# Designing a minibinder against a DUF3846 domain-containing protein

The target is a DUF3846 domain-containing protein from Eubacteriales, possibly just one domain of it: MSNENKIRILYVQPGKYPEERFVSNELHPLQQLVGGYMQAVYPWSKDKVALVCNDSGKVDGLPLNRYIEDYDVIAGNFFICGFSVEEFCSLTDKQFRYYEKLFRDPELFLPTPIGIMPMKCTPDQYKRLMQERNTANRGER

The starting design is a 71-residue, four-helix minibinder: MSLDEQIDELDENLEELPESTKEEFREQLTEHFGPEFGRELFEIFRDGVKRGDAAGAIREMMEVVQKYLDQ

A model of the two together, with the target as the first chain:
């Protein structure tokens, strides 16, 4: 009798390397991962996976996480899972390794007048920049 | 739309940007990178606009940020 309703996912947070998680395949546990209502998108039509993120992450001002080519930037935590017969399911080993590599490096975003441009960094670089922003934004006099 | 296409559209639309939008951009850079580095990045953008090469300026800003991160 194993954990029948747990699925293997790739969990991706802003400023961090992705990590493996085993989570209950139920509405509430999955919503907790993204911090609200879920939105599932399918940017890779040749693969049976879903990207699941916060439905209102940008409107709610969640930190920008990763840019998804041919789709958009994702705000807040997201996860990648398998998708089969209209259900979320575990990633295979091959799928896990592929998306772990794809999302390996955290991203910073350069603002421009036409939008934001993703730039890869390490978690330490991300933390350093965020600390420098906080110090500068505390203001002077 | 591809990143290159978005950048190319910048040159076409830049003359229509209000001064308040440019000030908001300067503030975004300062908030993102701090006042000193943010100002440096904004100056790169401004100088590129003066040369008629906003697209090149954006690419240069990305290179400068990358070098900063690699230190």

The target site runs along a strand from Leu108 to Thr112, around a loop holding Pro113 and Ile114, and through a strand carrying Met117 and Met119. Beside this largely nonpolar surface, a target helix presents Gln125, Arg128, Leu129, Glu132 and Arg133.

Binding was never measured; every structure and outcome here comes from a structure prediction model. Each variant is compared with the parent, the best design so far.

## Helix 2 and the target's Pro111

What does p.Glu31Gln, which removes a charge from binder helix 2, do?

Prediction: The variant is level with the parent by the score. Glu31 makes a backbone hydrogen bond with target Arg133, whereas Gln31 only grazes target Arg133 and Asn137. That bond seems dispensable, and the parent stays.

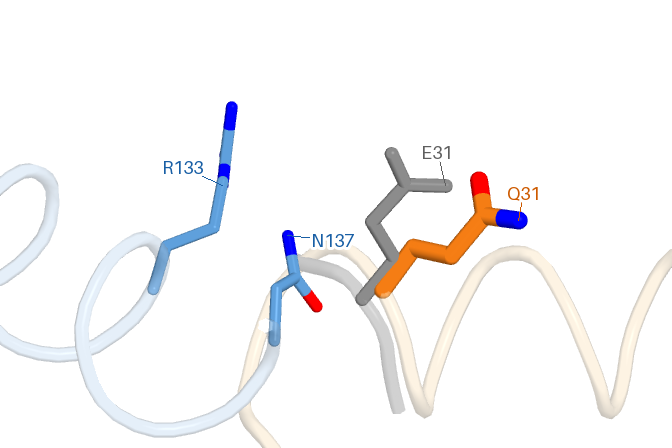
The p.Glu31Gln replacement, old side chain gray and new orange, with target Arg133 and Asn137 in blue. Here and below, any dashes link polar atoms that lie close in one sampled model; the description keeps to bonds found in a majority of the models.

How does the more nonpolar pair p.Gln28Leu/p.His32Ile fare on the same helix?

Prediction: Predicted affinity is essentially unchanged, and neither replacement is kept. Both positions still rest against target Pro111. The histidine's hydrogen bond to the backbone of target Phe109 disappears, while binder Asp70 gains one to target Gln125.

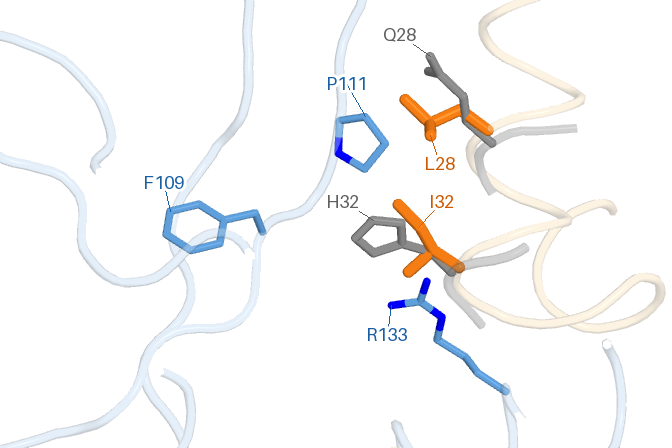
The p.Gln28Leu/p.His32Ile pair with target Phe109, Pro111 and Arg133.

What about p.His32Met alone?

Prediction: Predicted affinity rises, and this variant becomes the parent. Met32 keeps the contact with target Pro111 and shows the same exchange of hydrogen bonds as the previous variant. That exchange alone therefore cannot explain the gain; a flexible, unbranched chain may simply fit better.

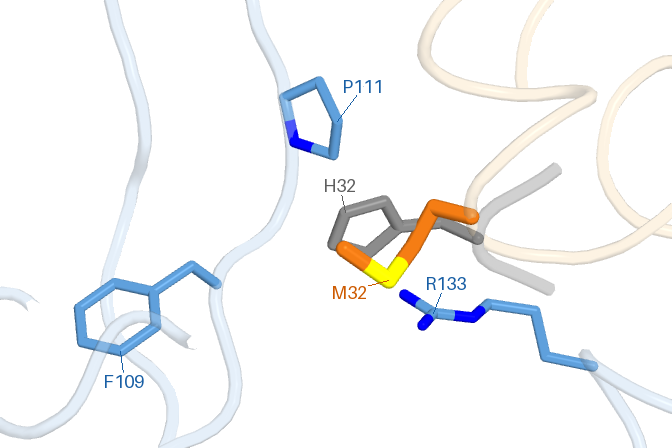
The p.His32Met replacement with target Phe109, Pro111 and Arg133.

## The outer helices and position 32

Near the end of helix 4, what follows from p.Leu69Gln?

Prediction: Predicted affinity falls sharply. Leu69 lies against target Leu108, Gln125 and Leu129, with backbone hydrogen bonds to target Gln125 and Arg128. The model cannot place the variant reliably, perhaps because a polar amide suits those leucines poorly.

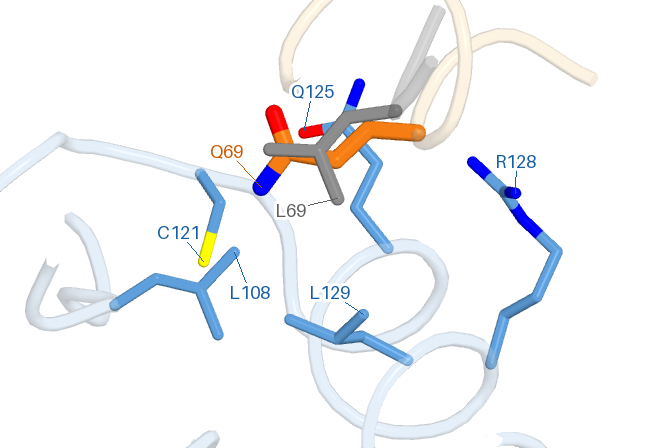
The p.Leu69Gln replacement with target Leu108, Gln125, Arg128 and Leu129.

Does p.Glu9Ala, on helix 1, make a difference?

Prediction: Predicted affinity holds steady, so the parent remains. Neither residue has a lasting contact with the target, although binder Met32 now reaches target Leu108.

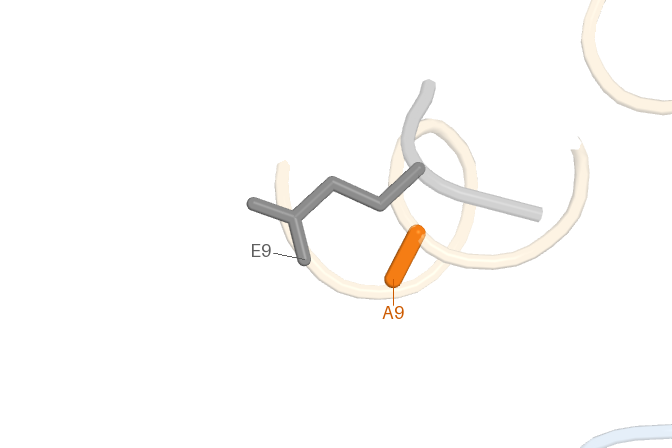
The p.Glu9Ala replacement, with no target residue near enough to draw.

What happens when p.Leu3Phe puts a ring at the start of helix 1?

Prediction: The score treats variant and parent alike, and leucine stays. Leu3 touches target Met117 and Pro118; Phe3 touches target Ile114 and Met117. Binder Leu10 meanwhile loses Ile114, so the ring appears merely to redistribute packing.

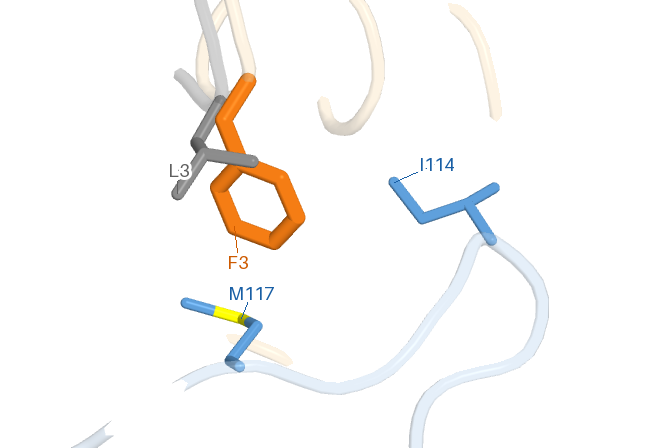
The p.Leu3Phe replacement with target Ile114 and Met117, the parent overlaid on the variant's pose.

Back on helix 4, how does p.Leu69Glu compare?

Prediction: It is far inferior by the score. No dependable binding arrangement emerges. Placing a carboxylate where leucine meets target Leu108 and Leu129 probably costs too much in lost hydration, even with target Arg128 nearby.

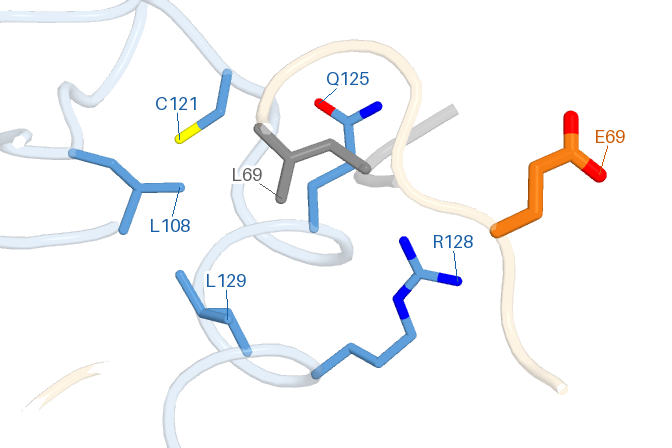
The p.Leu69Glu variant overlaid on the parent's pose, with target Leu108, Gln125, Arg128 and Leu129.

What does a positive charge on helix 2, p.Met32Arg, do?

Prediction: Predicted affinity stays about the same, and methionine is retained. Arg32 preserves the contact with target Pro111 and adds target Phe109. Its long, flexible stem plausibly stands in for methionine.

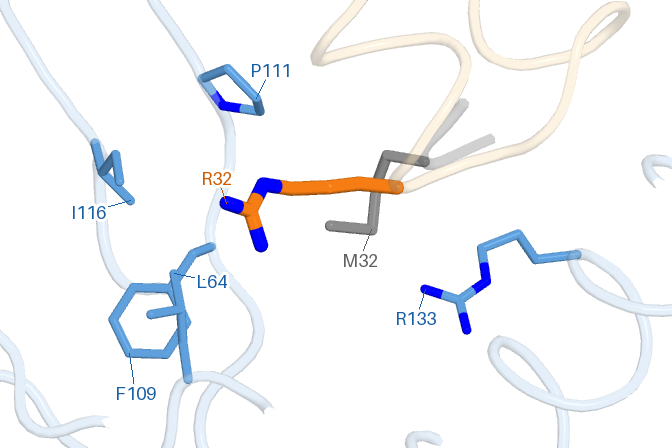
The p.Met32Arg replacement with target residues including Phe109, Pro111 and Arg133.

And an aromatic ring there, p.Met32Phe?

Prediction: Predicted affinity decreases. Phe32 keeps target Pro111 and reaches target Arg133, but binder Leu29, Ile58 and Met61 lose their respective contacts with target Pro111, Thr112 and Leu110. The rigid ring may push its neighbours off the strand.

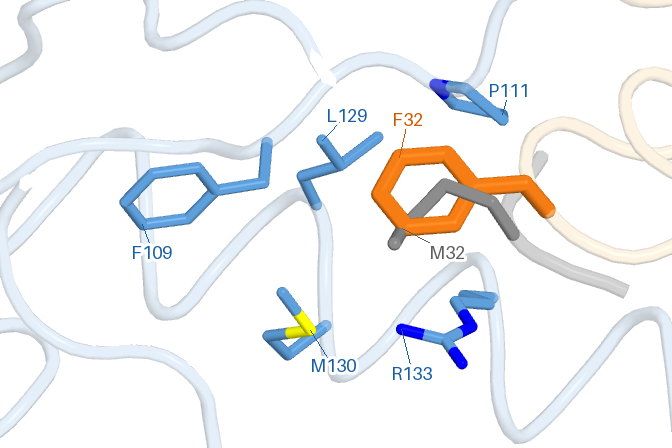
The p.Met32Phe replacement with target Phe109, Pro111, Leu129, Met130 and Arg133.

How does helix 4 respond to p.Leu69Trp?

Prediction: Predicted affinity decreases steeply. Leucine's packing against the target helix gives way to a complex too uncertain to interpret. Tryptophan is largely nonpolar, which suggests that size and shape matter here as well as polarity.

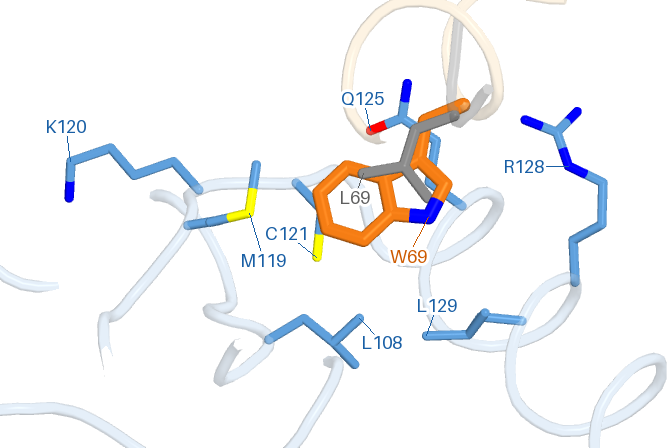
The p.Leu69Trp replacement with target residues including Leu108, Met119, Gln125 and Leu129.

## Around the target's Met117 and Met119

What comes of p.Gln6Met/p.Met61Ile, on helices 1 and 4?

Prediction: The variant is superior by the score, and both replacements carry forward. Gln6 only brushes target Ile114, whereas Met6 settles against target Met117, a natural nonpolar pairing. Ile61 retains little of methionine's contact with target Leu110. Packing also shifts elsewhere: binder Thr21 gains target Pro113, for example, and binder Leu29 loses target Pro111. Neither replacement can be credited alone.

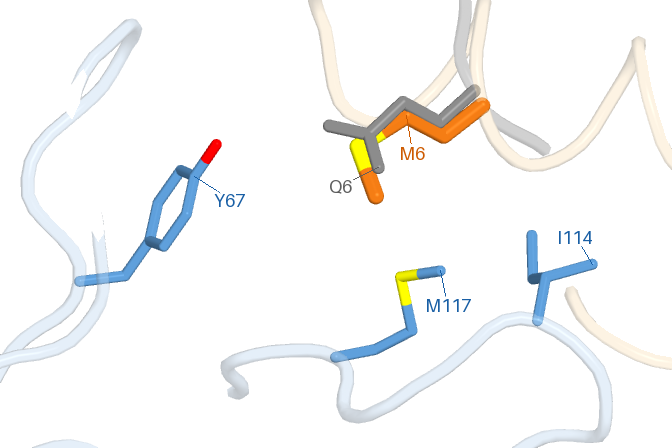
The p.Gln6Met replacement with target Tyr67, Ile114 and Met117.

What is the effect of p.Gln66Lys, on helix 4?

Prediction: Predicted affinity increases, giving a new parent. Gln66 skims target Met119, Lys120 and Gln125; Lys66 leans on Met119, presumably through its hydrocarbon stem. Binder Met1 and Met6 also engage target Tyr67, while binder Leu69 loses target Leu108 and its hydrogen bond with target Gln125, so the effect may extend beyond position 66.

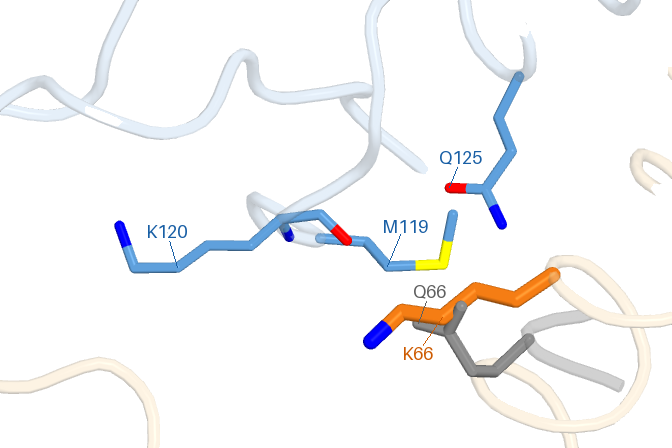
The p.Gln66Lys replacement with target Met119, Lys120 and Gln125.

## The target's loop and helix

Where does p.Asn13Arg, on helix 1, leave the design?

Prediction: Predicted affinity rises, and Arg13 joins the parent. Asparagine has no persistent target contact, but arginine reaches target Ile114, and binder Leu14 now meets target Pro113. The added length probably helps cover this nonpolar loop.

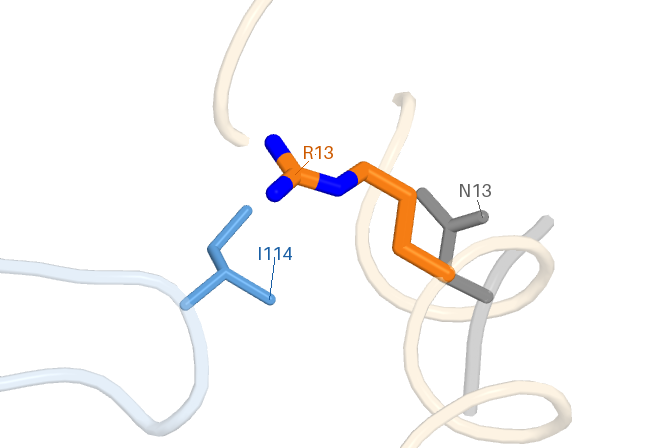
The p.Asn13Arg replacement with target Ile114.

How does p.Leu69Phe fare on helix 4?

Prediction: It is inferior by the score. Phe69 keeps leucine's contacts with target Arg128 and Leu129 but trades target Gln125 for Glu132. Binder Tyr68 loses both its hydrogen bond and its packing with that glutamate, suggesting that the ring crowds it out.

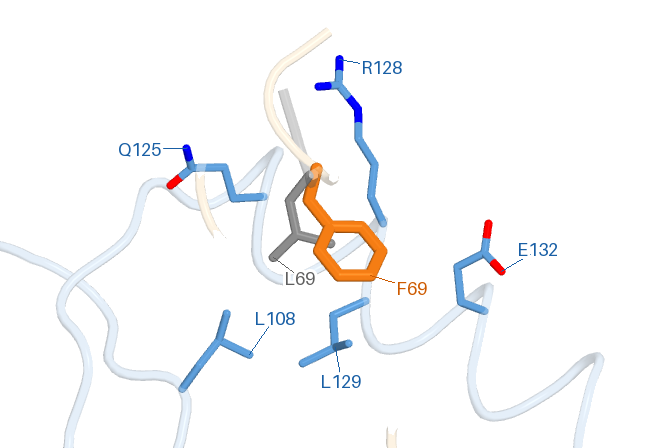
The p.Leu69Phe replacement with target Leu108, Gln125, Arg128, Leu129 and Glu132.

Does exchanging one basic residue for another, p.Arg13Lys, matter?

Prediction: The two are comparable by the score, and arginine stays. Lysine also lies along target Ile114, consistent with reach mattering more than the particular charged tip.

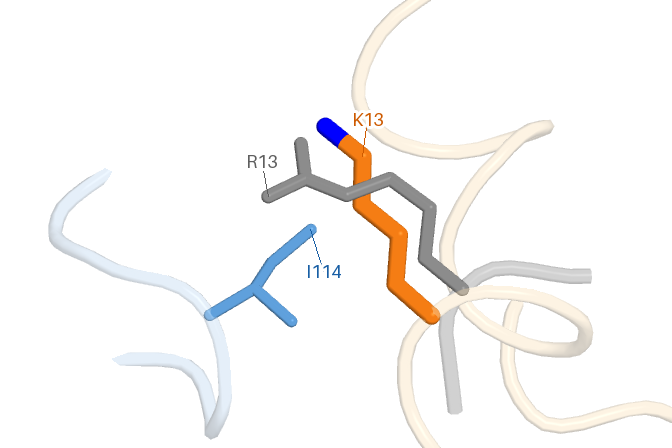
The p.Arg13Lys replacement with target Ile114.

What if p.Leu10Phe/p.Phe25Tyr enlarges side chains on helices 1 and 2?

Prediction: Predicted affinity falls. Phe10 extends leucine's contact with target Ile114 to Thr112, Pro113 and Met117. Tyr25 still covers target Pro111 through Pro113 and adds a hydrogen bond to the Pro111 backbone. However, binder Met6 and Ile7 both lose target Met117, which may outweigh those gains. Either replacement could be responsible.

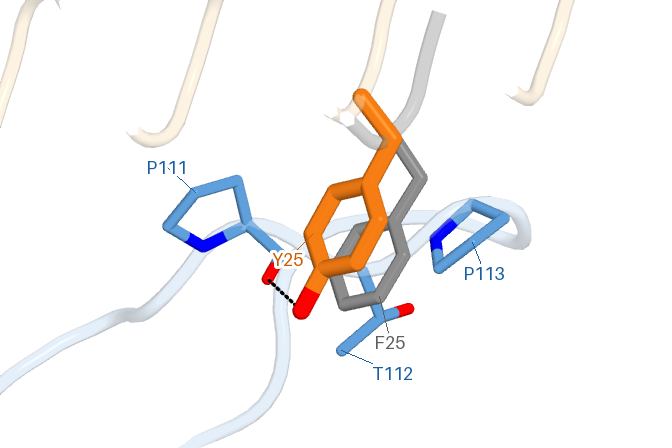
The p.Phe25Tyr replacement with target Pro111, Thr112 and Pro113.

## Helices 3 and 1

What do two charge reversals on helix 3, p.Glu40Arg/p.Lys50Glu, bring?

Prediction: Predicted affinity hardly moves, and the parent stands. Neither position holds a stable target contact before or after.

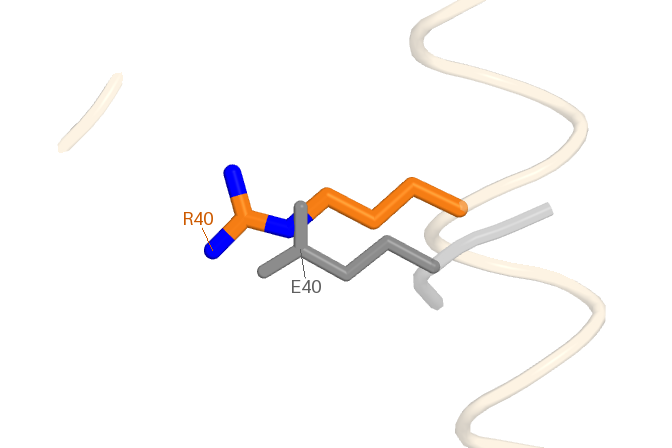
The p.Glu40Arg replacement, with no target residue close enough to show.

What does a branched side chain on helix 1, p.Met6Ile, do?

Prediction: Predicted affinity decreases. Met6 spans target Tyr67, Met117 and Pro118, whereas Ile6 reaches only Met117. Binder Met1 also loses its backbone hydrogen bond with target Tyr67. Isoleucine seems too short to bridge this patch.

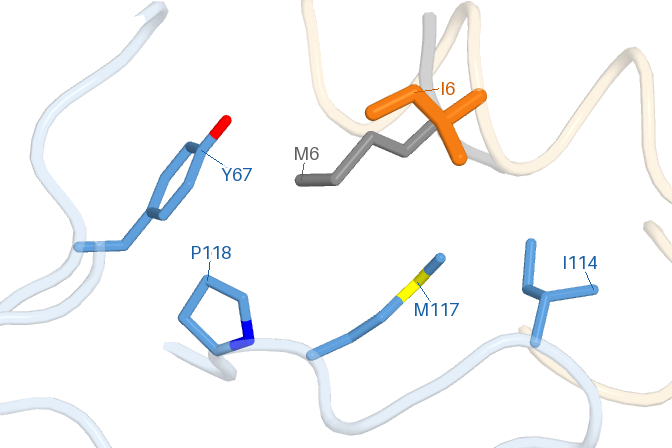
The p.Met6Ile replacement with target Tyr67, Ile114, Met117 and Pro118.

## The whole interface

The best design carries p.Gln6Met/p.Asn13Arg/p.His32Met/p.Met61Ile/p.Gln66Lys. It is far superior to the starting design by the score, and its interface is modelled with confidence.

Its sequence is: MSLDEMIDELDERLEELPESTKEEFREQLTEMFGPEFGRELFEIFRDGVKRGDAAGAIREIMEVVKKYLDQ

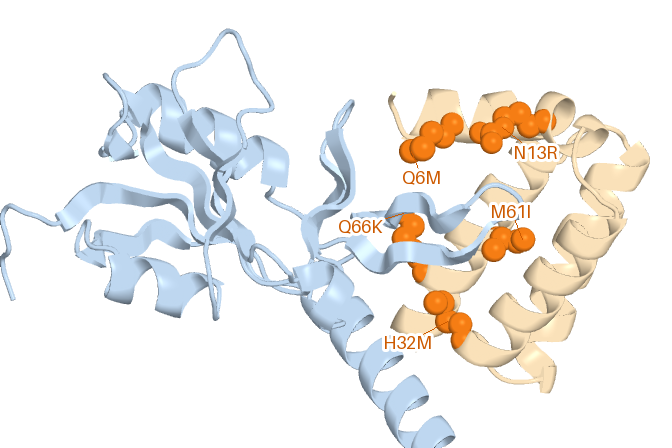
The final complex, target pale blue and binder pale orange, with side chains that differ from the start as orange spheres.

The predictions favor a binder that covers the target's nonpolar strands and loop with long, flexible side chains. That means methionine at binder position 6 for target Tyr67, Met117 and Pro118; arginine or lysine at 13 for target Ile114; methionine or arginine at 32 for target Pro111; and lysine at 66 for target Met119. Binder Phe25, Phe33 and Phe45 supply packing in both the starting and final models.

At the target helix, the predictions favor leucine at binder position 69, beside a Tyr68 that hydrogen-bonds to target Glu132. They disfavor polar or aromatic replacements at 69, phenylalanine at 32, isoleucine at 6, and the combination p.Leu10Phe/p.Phe25Tyr. The charge changes tried away from the interface bring no predicted benefit, and neither does bulk that gains contacts at the expense of its neighbours.